# A nanobody against a bacterial short-chain dehydrogenase/reductase

## The starting interface

The starting design was a 123-residue nanobody that lay across a helical face of its target, a segment of a bacterial short-chain dehydrogenase/reductase (SDR). All structures and effects on binding described here came from computational prediction, not from laboratory experiments.

Target sequence: MTANTQTQKQSSDTKLLENRVALVTGASRGIGAATAKLLASHGAAVGVNYYSSESAAQEVVDEITTNGGKAIAKT

Starting design: QVQLVESGGGLVQAGGSLRLSCAASESTLSFDGFGWFRQAPGPEREFVATIIQRTGRTYYRNSVKGRFTISRDNAKNTVYLQMNNMKPEDTAVYYCAAMAILLGASASVQVYWGQGTQVTVSS

Predicted structure:
């Protein structure tokens, strides 16, 4: 972000993270799930990393993709 | 220092309603999203609701859809959780979170937490 004349990133052009990739650990629930959704809503392709609960991770992925985002579940 | 202060918690009968408020010490326009989370005895802190600052899009835990509503009022730097038709399973400490995307070699999210407010639903 530049000096005091910046246009706040929430008011800027869409897709702050277009063409970026993010891996979110612990992303099947809790803050990780919220983080994954936030990043995907800004254009990132999101890896939803899980340790033991593939179904919880897939639910996060499905919610992201249903809303037009890009995500996969990953160990 | 970003500070978030939750209020509005307390005791409510099953079927009742509460509205939680989360006052931010900085402009809510400075963040990319907000959320409510809860922690009951046993399980870890679970996701309840998120609102994306730029678009207003909301996401909810399935068990609260249709009963809870997250909103924000940027003029008051405040985030809300309206909780209707409350059930004993909603009993928890509720935490507000503010989230900011940080751009670096990879994108990450800085999370700021409030100190929590107790909500108890009696049957």
């Amino acid at each position: 972000m530049t000096a005091n004349t910046q246009t706040q990133k929430q008011s800027s052009d869409t897709k702050l993270l277009e063409n970026r990739v993010a891996l979110v650990t612990g992303a099947s629930r809790g803050i990780g799930a919220a983080t994954a959704k936030l990043l995907a809503s800004h254009g990132a392709a999101v890896g939803v990393n899980y340790y033991s609960s593939e179904s919880a991770a897939q639910e996060v992925v499905d919610e992201i993709t249903t809303n037009g985002g890009k995500a996969i579940a990953k160990t | 220092q970003v500070q978030l202060v939750e209020s509005g918690g307390g005791l409510v009968q099953a079927g009742g309603s509460l509205r939680l408020s989360c006052a931010a010490s900085e402009s809510t326009l400075s963040f990319d999203g907000f959320g409510w989370f809860r922690q009951a005895p046993g399980p870890e802190r679970e996701f309840v609701a998120t609102i994306i600052q730029r678009t207003g899009r909301t996401y909810y835990r399935n068990s609260v859809k249709g009963r809870f509503t997250i909103s924000r009022d940027n003029a008051k730097n405040t985030v809300y959780l309206q909780m209707n038709n409350m059930k004993p399973e909603d009993t928890a400490v509720y935490y507000c979170a503010a989230m900011a995307i940080l751009l670096g070699a990879s994108a990450s999210v800085q999370v700021y937490w409030g100190q929590g407010t107790q909500v108890t639903v009696s049957s």

Residues are numbered sequentially along each chain, not by an antibody convention. The binder's framework residues Phe37, Phe47 and Trp113 together covered target Gly30, Ile31 and Ala34. From CDR3, Met99, Ile101 and Val109 gathered around target Leu38, joined by Asp32 of CDR1 and Ile52 of CDR2. Further along CDR2, Arg57 and Tyr59 reached target Asn67.

Each step edited the incumbent, meaning the best design so far, and a variant replaced it only by ranking higher.

## The CDR loops and the target helices

Step 1 made the edit Y59R in CDR2, where Tyr59 had rested against target Lys37, Glu63 and Asn67. Predicted binding was reduced, and the tyrosine stayed. The variant could not be placed reliably on the target. Although arginine might have paired with the glutamate, it probably made a poorer cover for these side chains than an aromatic ring, and it brought positive charge near the lysine.

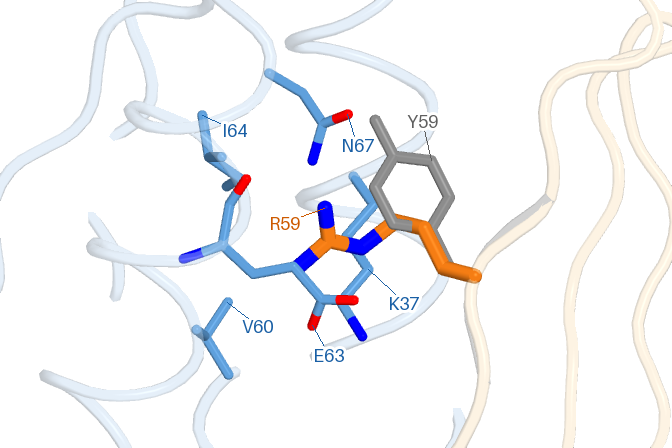
Y59R laid onto the incumbent's pose, with the old side chain in gray, the new one in orange, and target Lys37, Val60, Glu63, Ile64 and Asn67 in blue. Only one of the repeated predictions is pictured each time, with dashes for its possible hydrogen bonds; a bond that most other predictions lack is treated as absent in the text.

Step 2 introduced L102F in CDR3, at a leucine with no lasting contact with the target. Predicted binding was essentially unchanged, so the edit was not kept. The phenylalanine found no partner either, which may explain the indifference, although binder Met99 gained a contact with target Ala34.

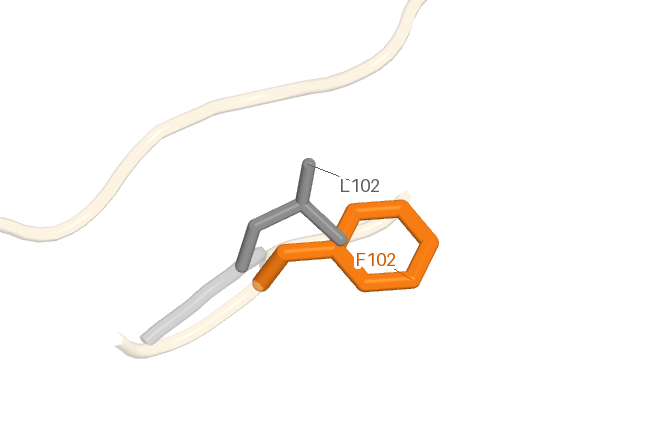
L102F, with no target residue near enough to be drawn.

In step 3, L29S replaced a CDR1 leucine that had no consistent hold on the target. The variant ranked about level with the incumbent and was set aside. Ser29 also stayed clear of the interface, suggesting that the position contributed little. Elsewhere, binder Asn62 formed a hydrogen bond to target Glu59 and Met99 met target Ala34, without evident benefit.

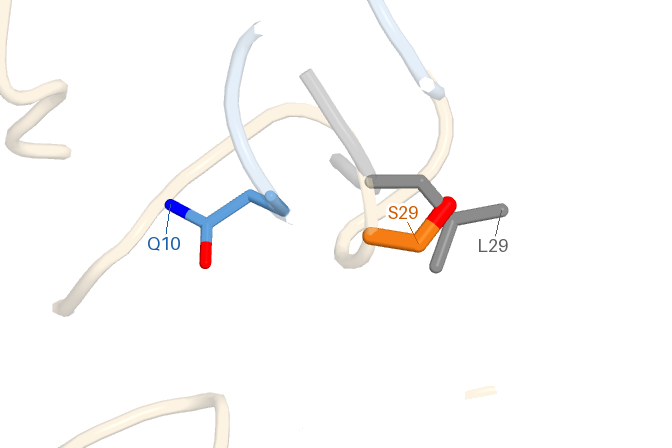
L29S, shown with target Gln10.

Step 4 combined G33R in CDR1 with I101N in CDR3. Gly33 had only grazed target Leu38, whereas Ile101 had nestled among target Leu16, Leu17, Leu38, Leu39 and His42. The pair ranked far lower and was discarded. No dependable binding mode emerged. A polar amide among leucines and a long, charged side chain in place of glycine were both plausible causes, and this step could not separate them.

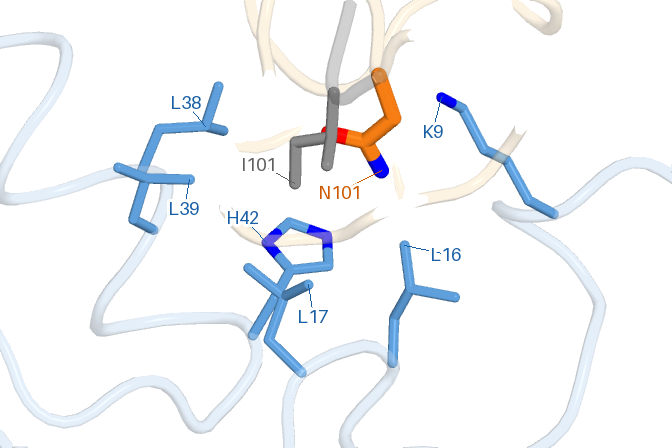
I101N overlaid on the incumbent's pose, with target Lys9, Leu16, Leu17, Leu38, Leu39 and His42.

Step 5, Y59W, returned to the tyrosine that lay against target Lys37, Glu63 and Asn67. This time predicted binding was about the same, and the incumbent stood. Trp59 kept the contacts with the lysine and asparagine but not the glutamate. Set beside Y59R, the result suggested that an aromatic face mattered more here than the particular ring.

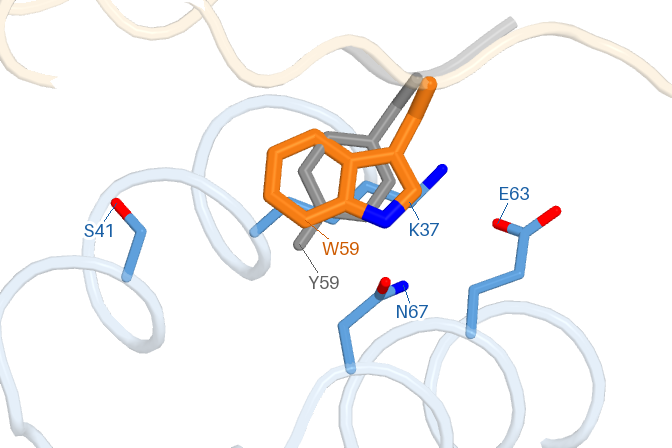
Y59W beside target Lys37, Ser41, Glu63 and Asn67.

## The CDR3 flank near target Leu17

Step 6 made the edit L103M, at a leucine that touched target Leu16. The ranking hardly moved, and Leu103 was retained. Methionine reached both Leu16 and Leu17 of the target, but one hydrophobic side chain apparently served about as well as the other.

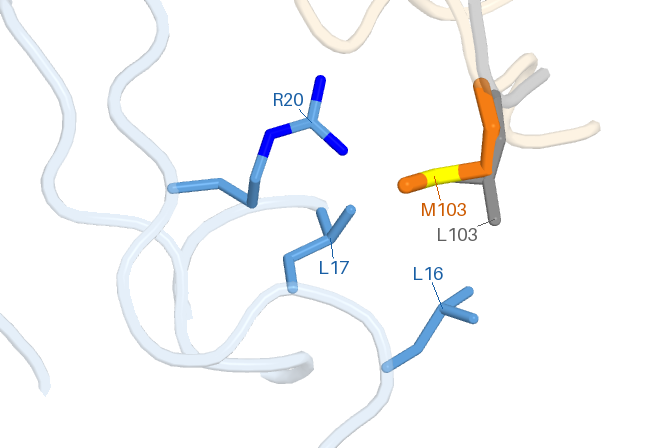
L103M with target Leu16, Leu17 and Arg20.

In step 7, A107L replaced an alanine that had only brushed target Leu17 and Arg20. Predicted binding was improved, and the variant became the incumbent. Leu107 settled against both residues. The longer side chain probably filled space that alanine left open, meeting the target leucine and the hydrocarbon stem of the arginine.

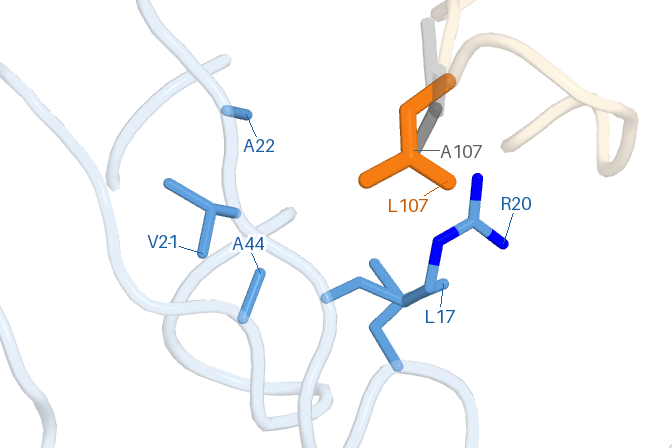
A107L with target Leu17, Arg20, Val21, Ala22 and Ala44.

## The surface around target Leu38

Step 8 applied G33K to the incumbent, which now carried Leu107. Gly33 had made only glancing contact with target Leu38. Predicted binding was greatly reduced, and the edit was dropped. The model found no convincing placement for the variant. Glycine's slight contact may have reflected a tight space, with no room for lysine.

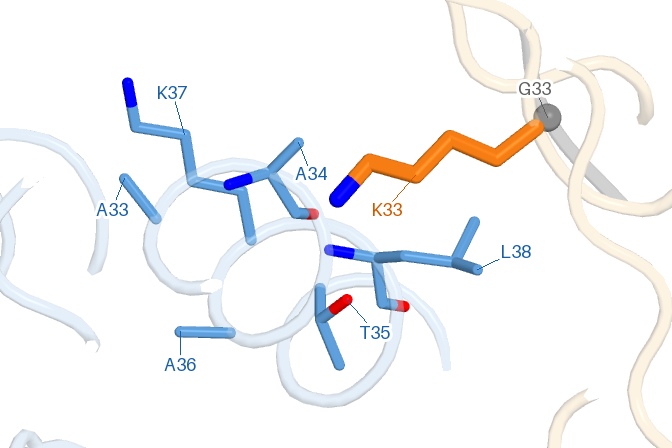
G33K laid onto the incumbent's pose, beside target residues Ala33 through Leu38.

Step 9 paired T50W in CDR2 with V109Y in CDR3. Thr50 had lacked any regular target contact, while Val109 had fitted against target Thr35, Leu38 and Leu39. The variant ranked lower, and neither edit was carried forward.

Trp50 lay against target Ala34 and hydrogen-bonded to its backbone, but binder Phe37 and Phe47 lost that alanine. Tyr109 kept only target Thr35. Elsewhere, binder Arg54 met target His42, Met99 met target Ile31, and Tyr59 traded its packing against target Asn67 for a hydrogen bond. The new contacts seemingly failed to repay the lost hydrophobic fit, though neither edit could be blamed alone.

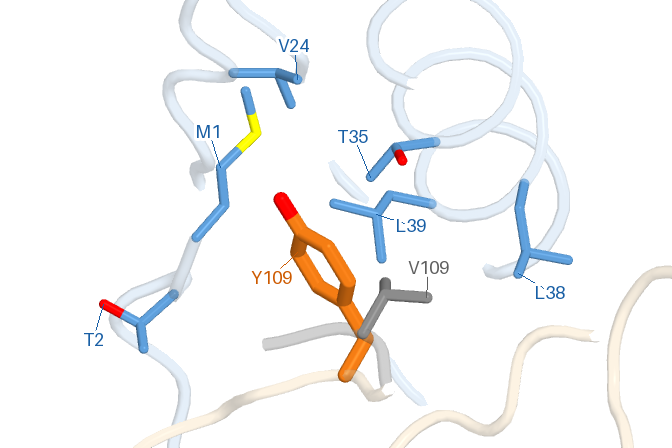
V109Y with target Met1, Thr2, Val24, Thr35, Leu38 and Leu39.

Step 10 made the single edit V109H, again replacing the valine beside target Thr35, Leu38 and Leu39. A large reduction in predicted binding followed, so the valine remained. The arrangement of the complex became uncertain. As with tyrosine, a flat ring bearing polar atoms probably suited this site less well than a compact aliphatic group.

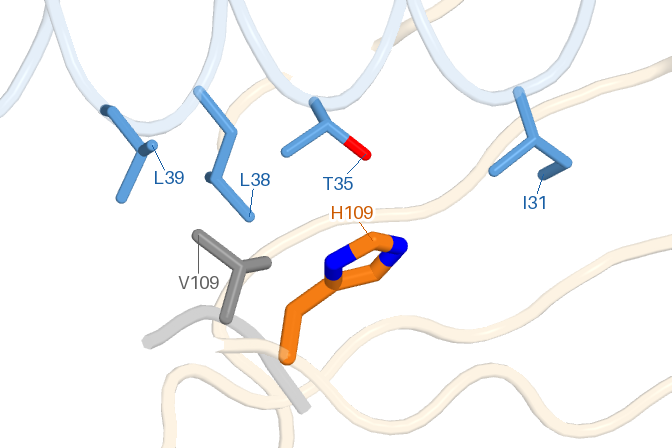
V109H with target Ile31, Thr35, Leu38 and Leu39.

Step 11 brought together T55V in CDR2 and I101R in CDR3. Thr55 had no settled partner, and Ile101 occupied the patch formed by target Leu16, Leu17, Leu38, Leu39 and His42. This variant ranked far lower and was rejected. It gave no trustworthy pose from which to read contacts. Burying a charge among leucines was the likelier cause, although the edits were not tested separately.

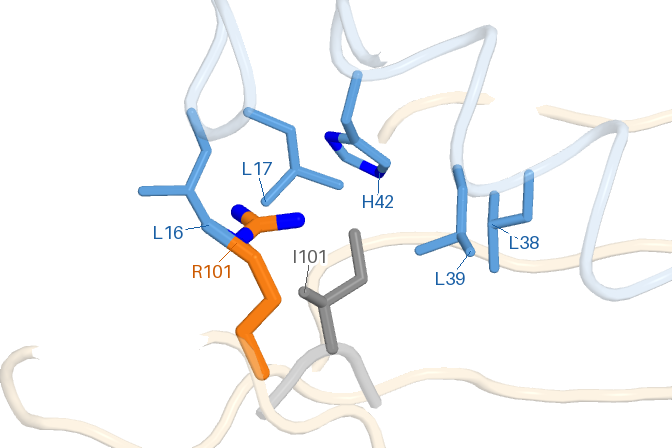
I101R with target Leu16, Leu17, Leu38, Leu39 and His42.

In step 12, I52P changed the CDR2 isoleucine that leaned on target Leu38 and Ser41. Predicted binding was sharply reduced, leaving the incumbent in place. The binder's position could no longer be assigned with confidence. Proline restricts the backbone and lacks an amide hydrogen, so it may have distorted CDR2 as well as removing isoleucine's packing.

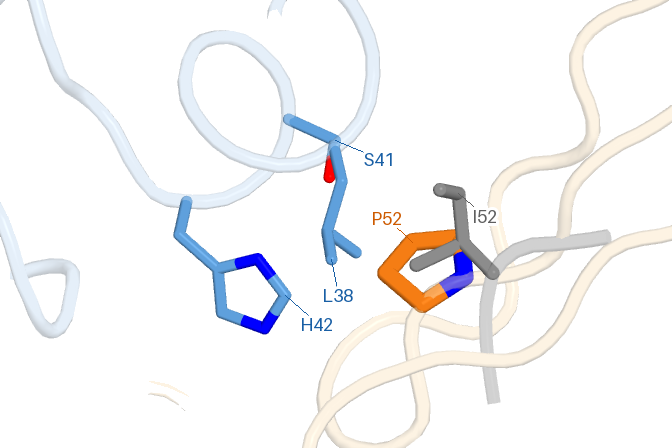
I52P beside target Leu38, Ser41 and His42.

Step 13 tested I101Y alone, at the isoleucine surrounded by target Leu16, Leu17, Leu38, Leu39 and His42. It ranked far lower and was not kept. Again no reliable complex was predicted. This edit showed that replacing Ile101 could by itself account for a large loss. Together with the asparagine and arginine variants, it suggested a site that needed both nonpolar character and moderate size.

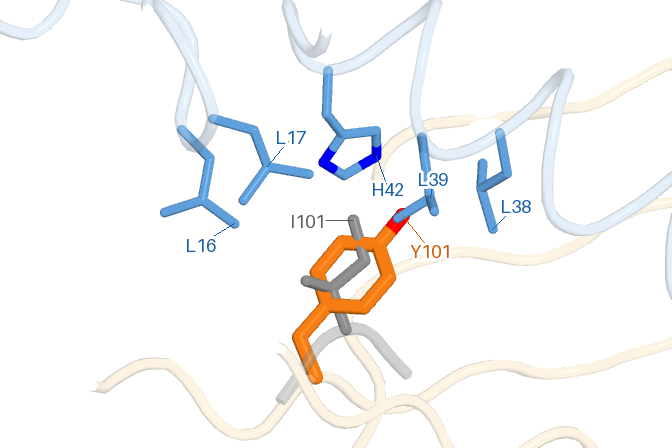
I101Y among target Leu16, Leu17, Leu38, Leu39 and His42.

## Loop positions at the rim and the centre

Step 14 made the edit R54A in CDR2. In the incumbent, Arg54 only skimmed target Asp13 and Thr14. The variant ranked higher and became the incumbent. Ala54 made light contact with target Ser11, Ser12 and His42, too little to explain the gain. One possibility was that a long, flexible, charged side chain had cost more to accommodate than it returned.

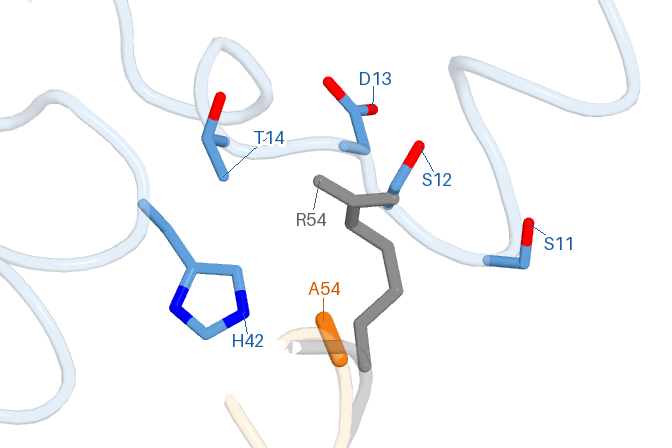
R54A with target Ser11, Ser12, Asp13, Thr14 and His42.

Step 15 introduced G33F into the design carrying Ala54 and Leu107, at the glycine just within reach of target Leu38. Predicted binding was much reduced, and glycine was retained. The variant had no well-defined position on the target. Since an uncharged ring fared as poorly as lysine and the arginine-containing pair, bulk seemed a better explanation than charge.

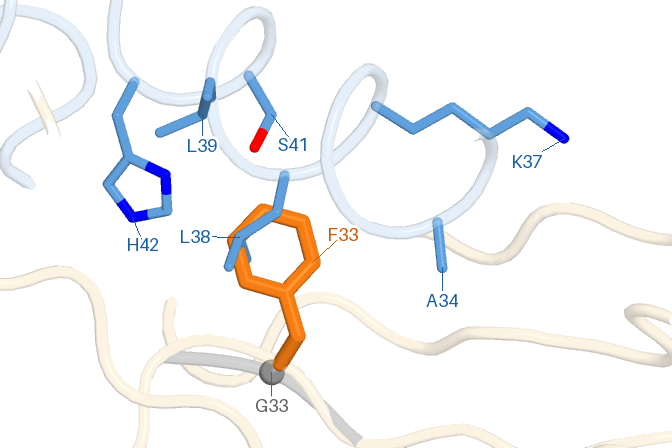
G33F overlaid on the incumbent's pose, with target Ala34, Lys37, Leu38, Leu39, Ser41 and His42.

Step 16 combined F31L in CDR1 with G104R in CDR3. Phe31 had no persistent target contact, while Gly104 made a backbone hydrogen bond with target Arg20. Predicted binding was improved, and both edits were kept. Neither new residue engaged the target consistently. Target Arg20 lost its backbone hydrogen bonds with binder residues 104 and 105 and its contact with Leu107, and lay against binder Leu103 instead. These contacts did not clearly explain the improvement, and neither edit could take the credit alone.

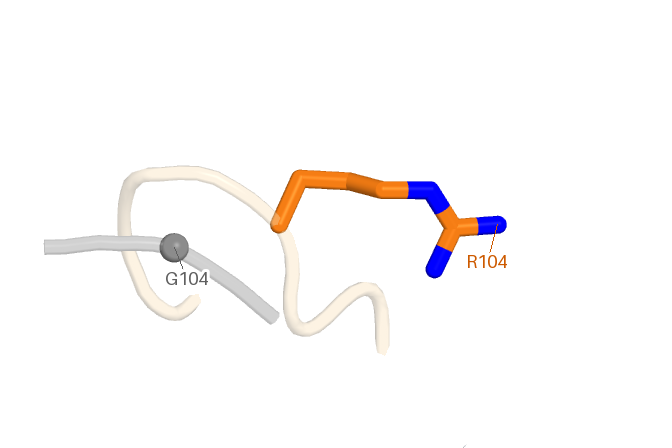
G104R, with no target residue close enough to appear.

## The whole interface

The best design overall carried F31L, R54A, G104R and A107L. It ranked far higher than the starting design, and its interface was predicted with moderate confidence.

Final design: QVQLVESGGGLVQAGGSLRLSCAASESTLSLDGFGWFRQAPGPEREFVATIIQATGRTYYRNSVKGRFTISRDNAKNTVYLQMNNMKPEDTAVYYCAAMAILLRASLSVQVYWGQGTQVTVSS

The original hydrophobic centre was preserved, and binder Leu107 now lay against target Leu17 and Leu39. The model also showed salt bridges from framework Glu44 to target Arg29 and from framework Lys65 to target Glu63, although neither binder residue had been edited.

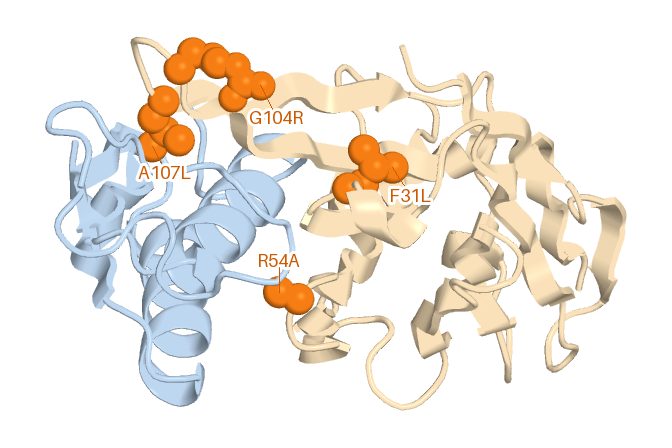
The final complex, with the target in pale blue, the binder in pale orange, and side chains that differ from the start as orange spheres.

## What the target asked of a binder

The predictions favored aliphatic side chains around target Leu38 and the neighboring leucines: isoleucine at binder positions 52 and 101, and valine at 109. Leucine at 107 extended that surface toward target Leu17, while position 103 accepted leucine or methionine. Position 59 preferred an aromatic ring, either tyrosine or tryptophan. Framework Phe37, Phe47 and Trp113 covered the region of target Gly30, Ile31 and Ala34, though no edit tested their contribution.

At the rim, the predictions preferred alanine to arginine at binder position 54, and favored Leu31 with Arg104 as a pair. They argued against bulky residues at 33, proline at 52, arginine at 59, and polar or aromatic replacements at 101 and 109. Overall, they favored keeping the close hydrophobic fit at the centre and making adjustments around its edge.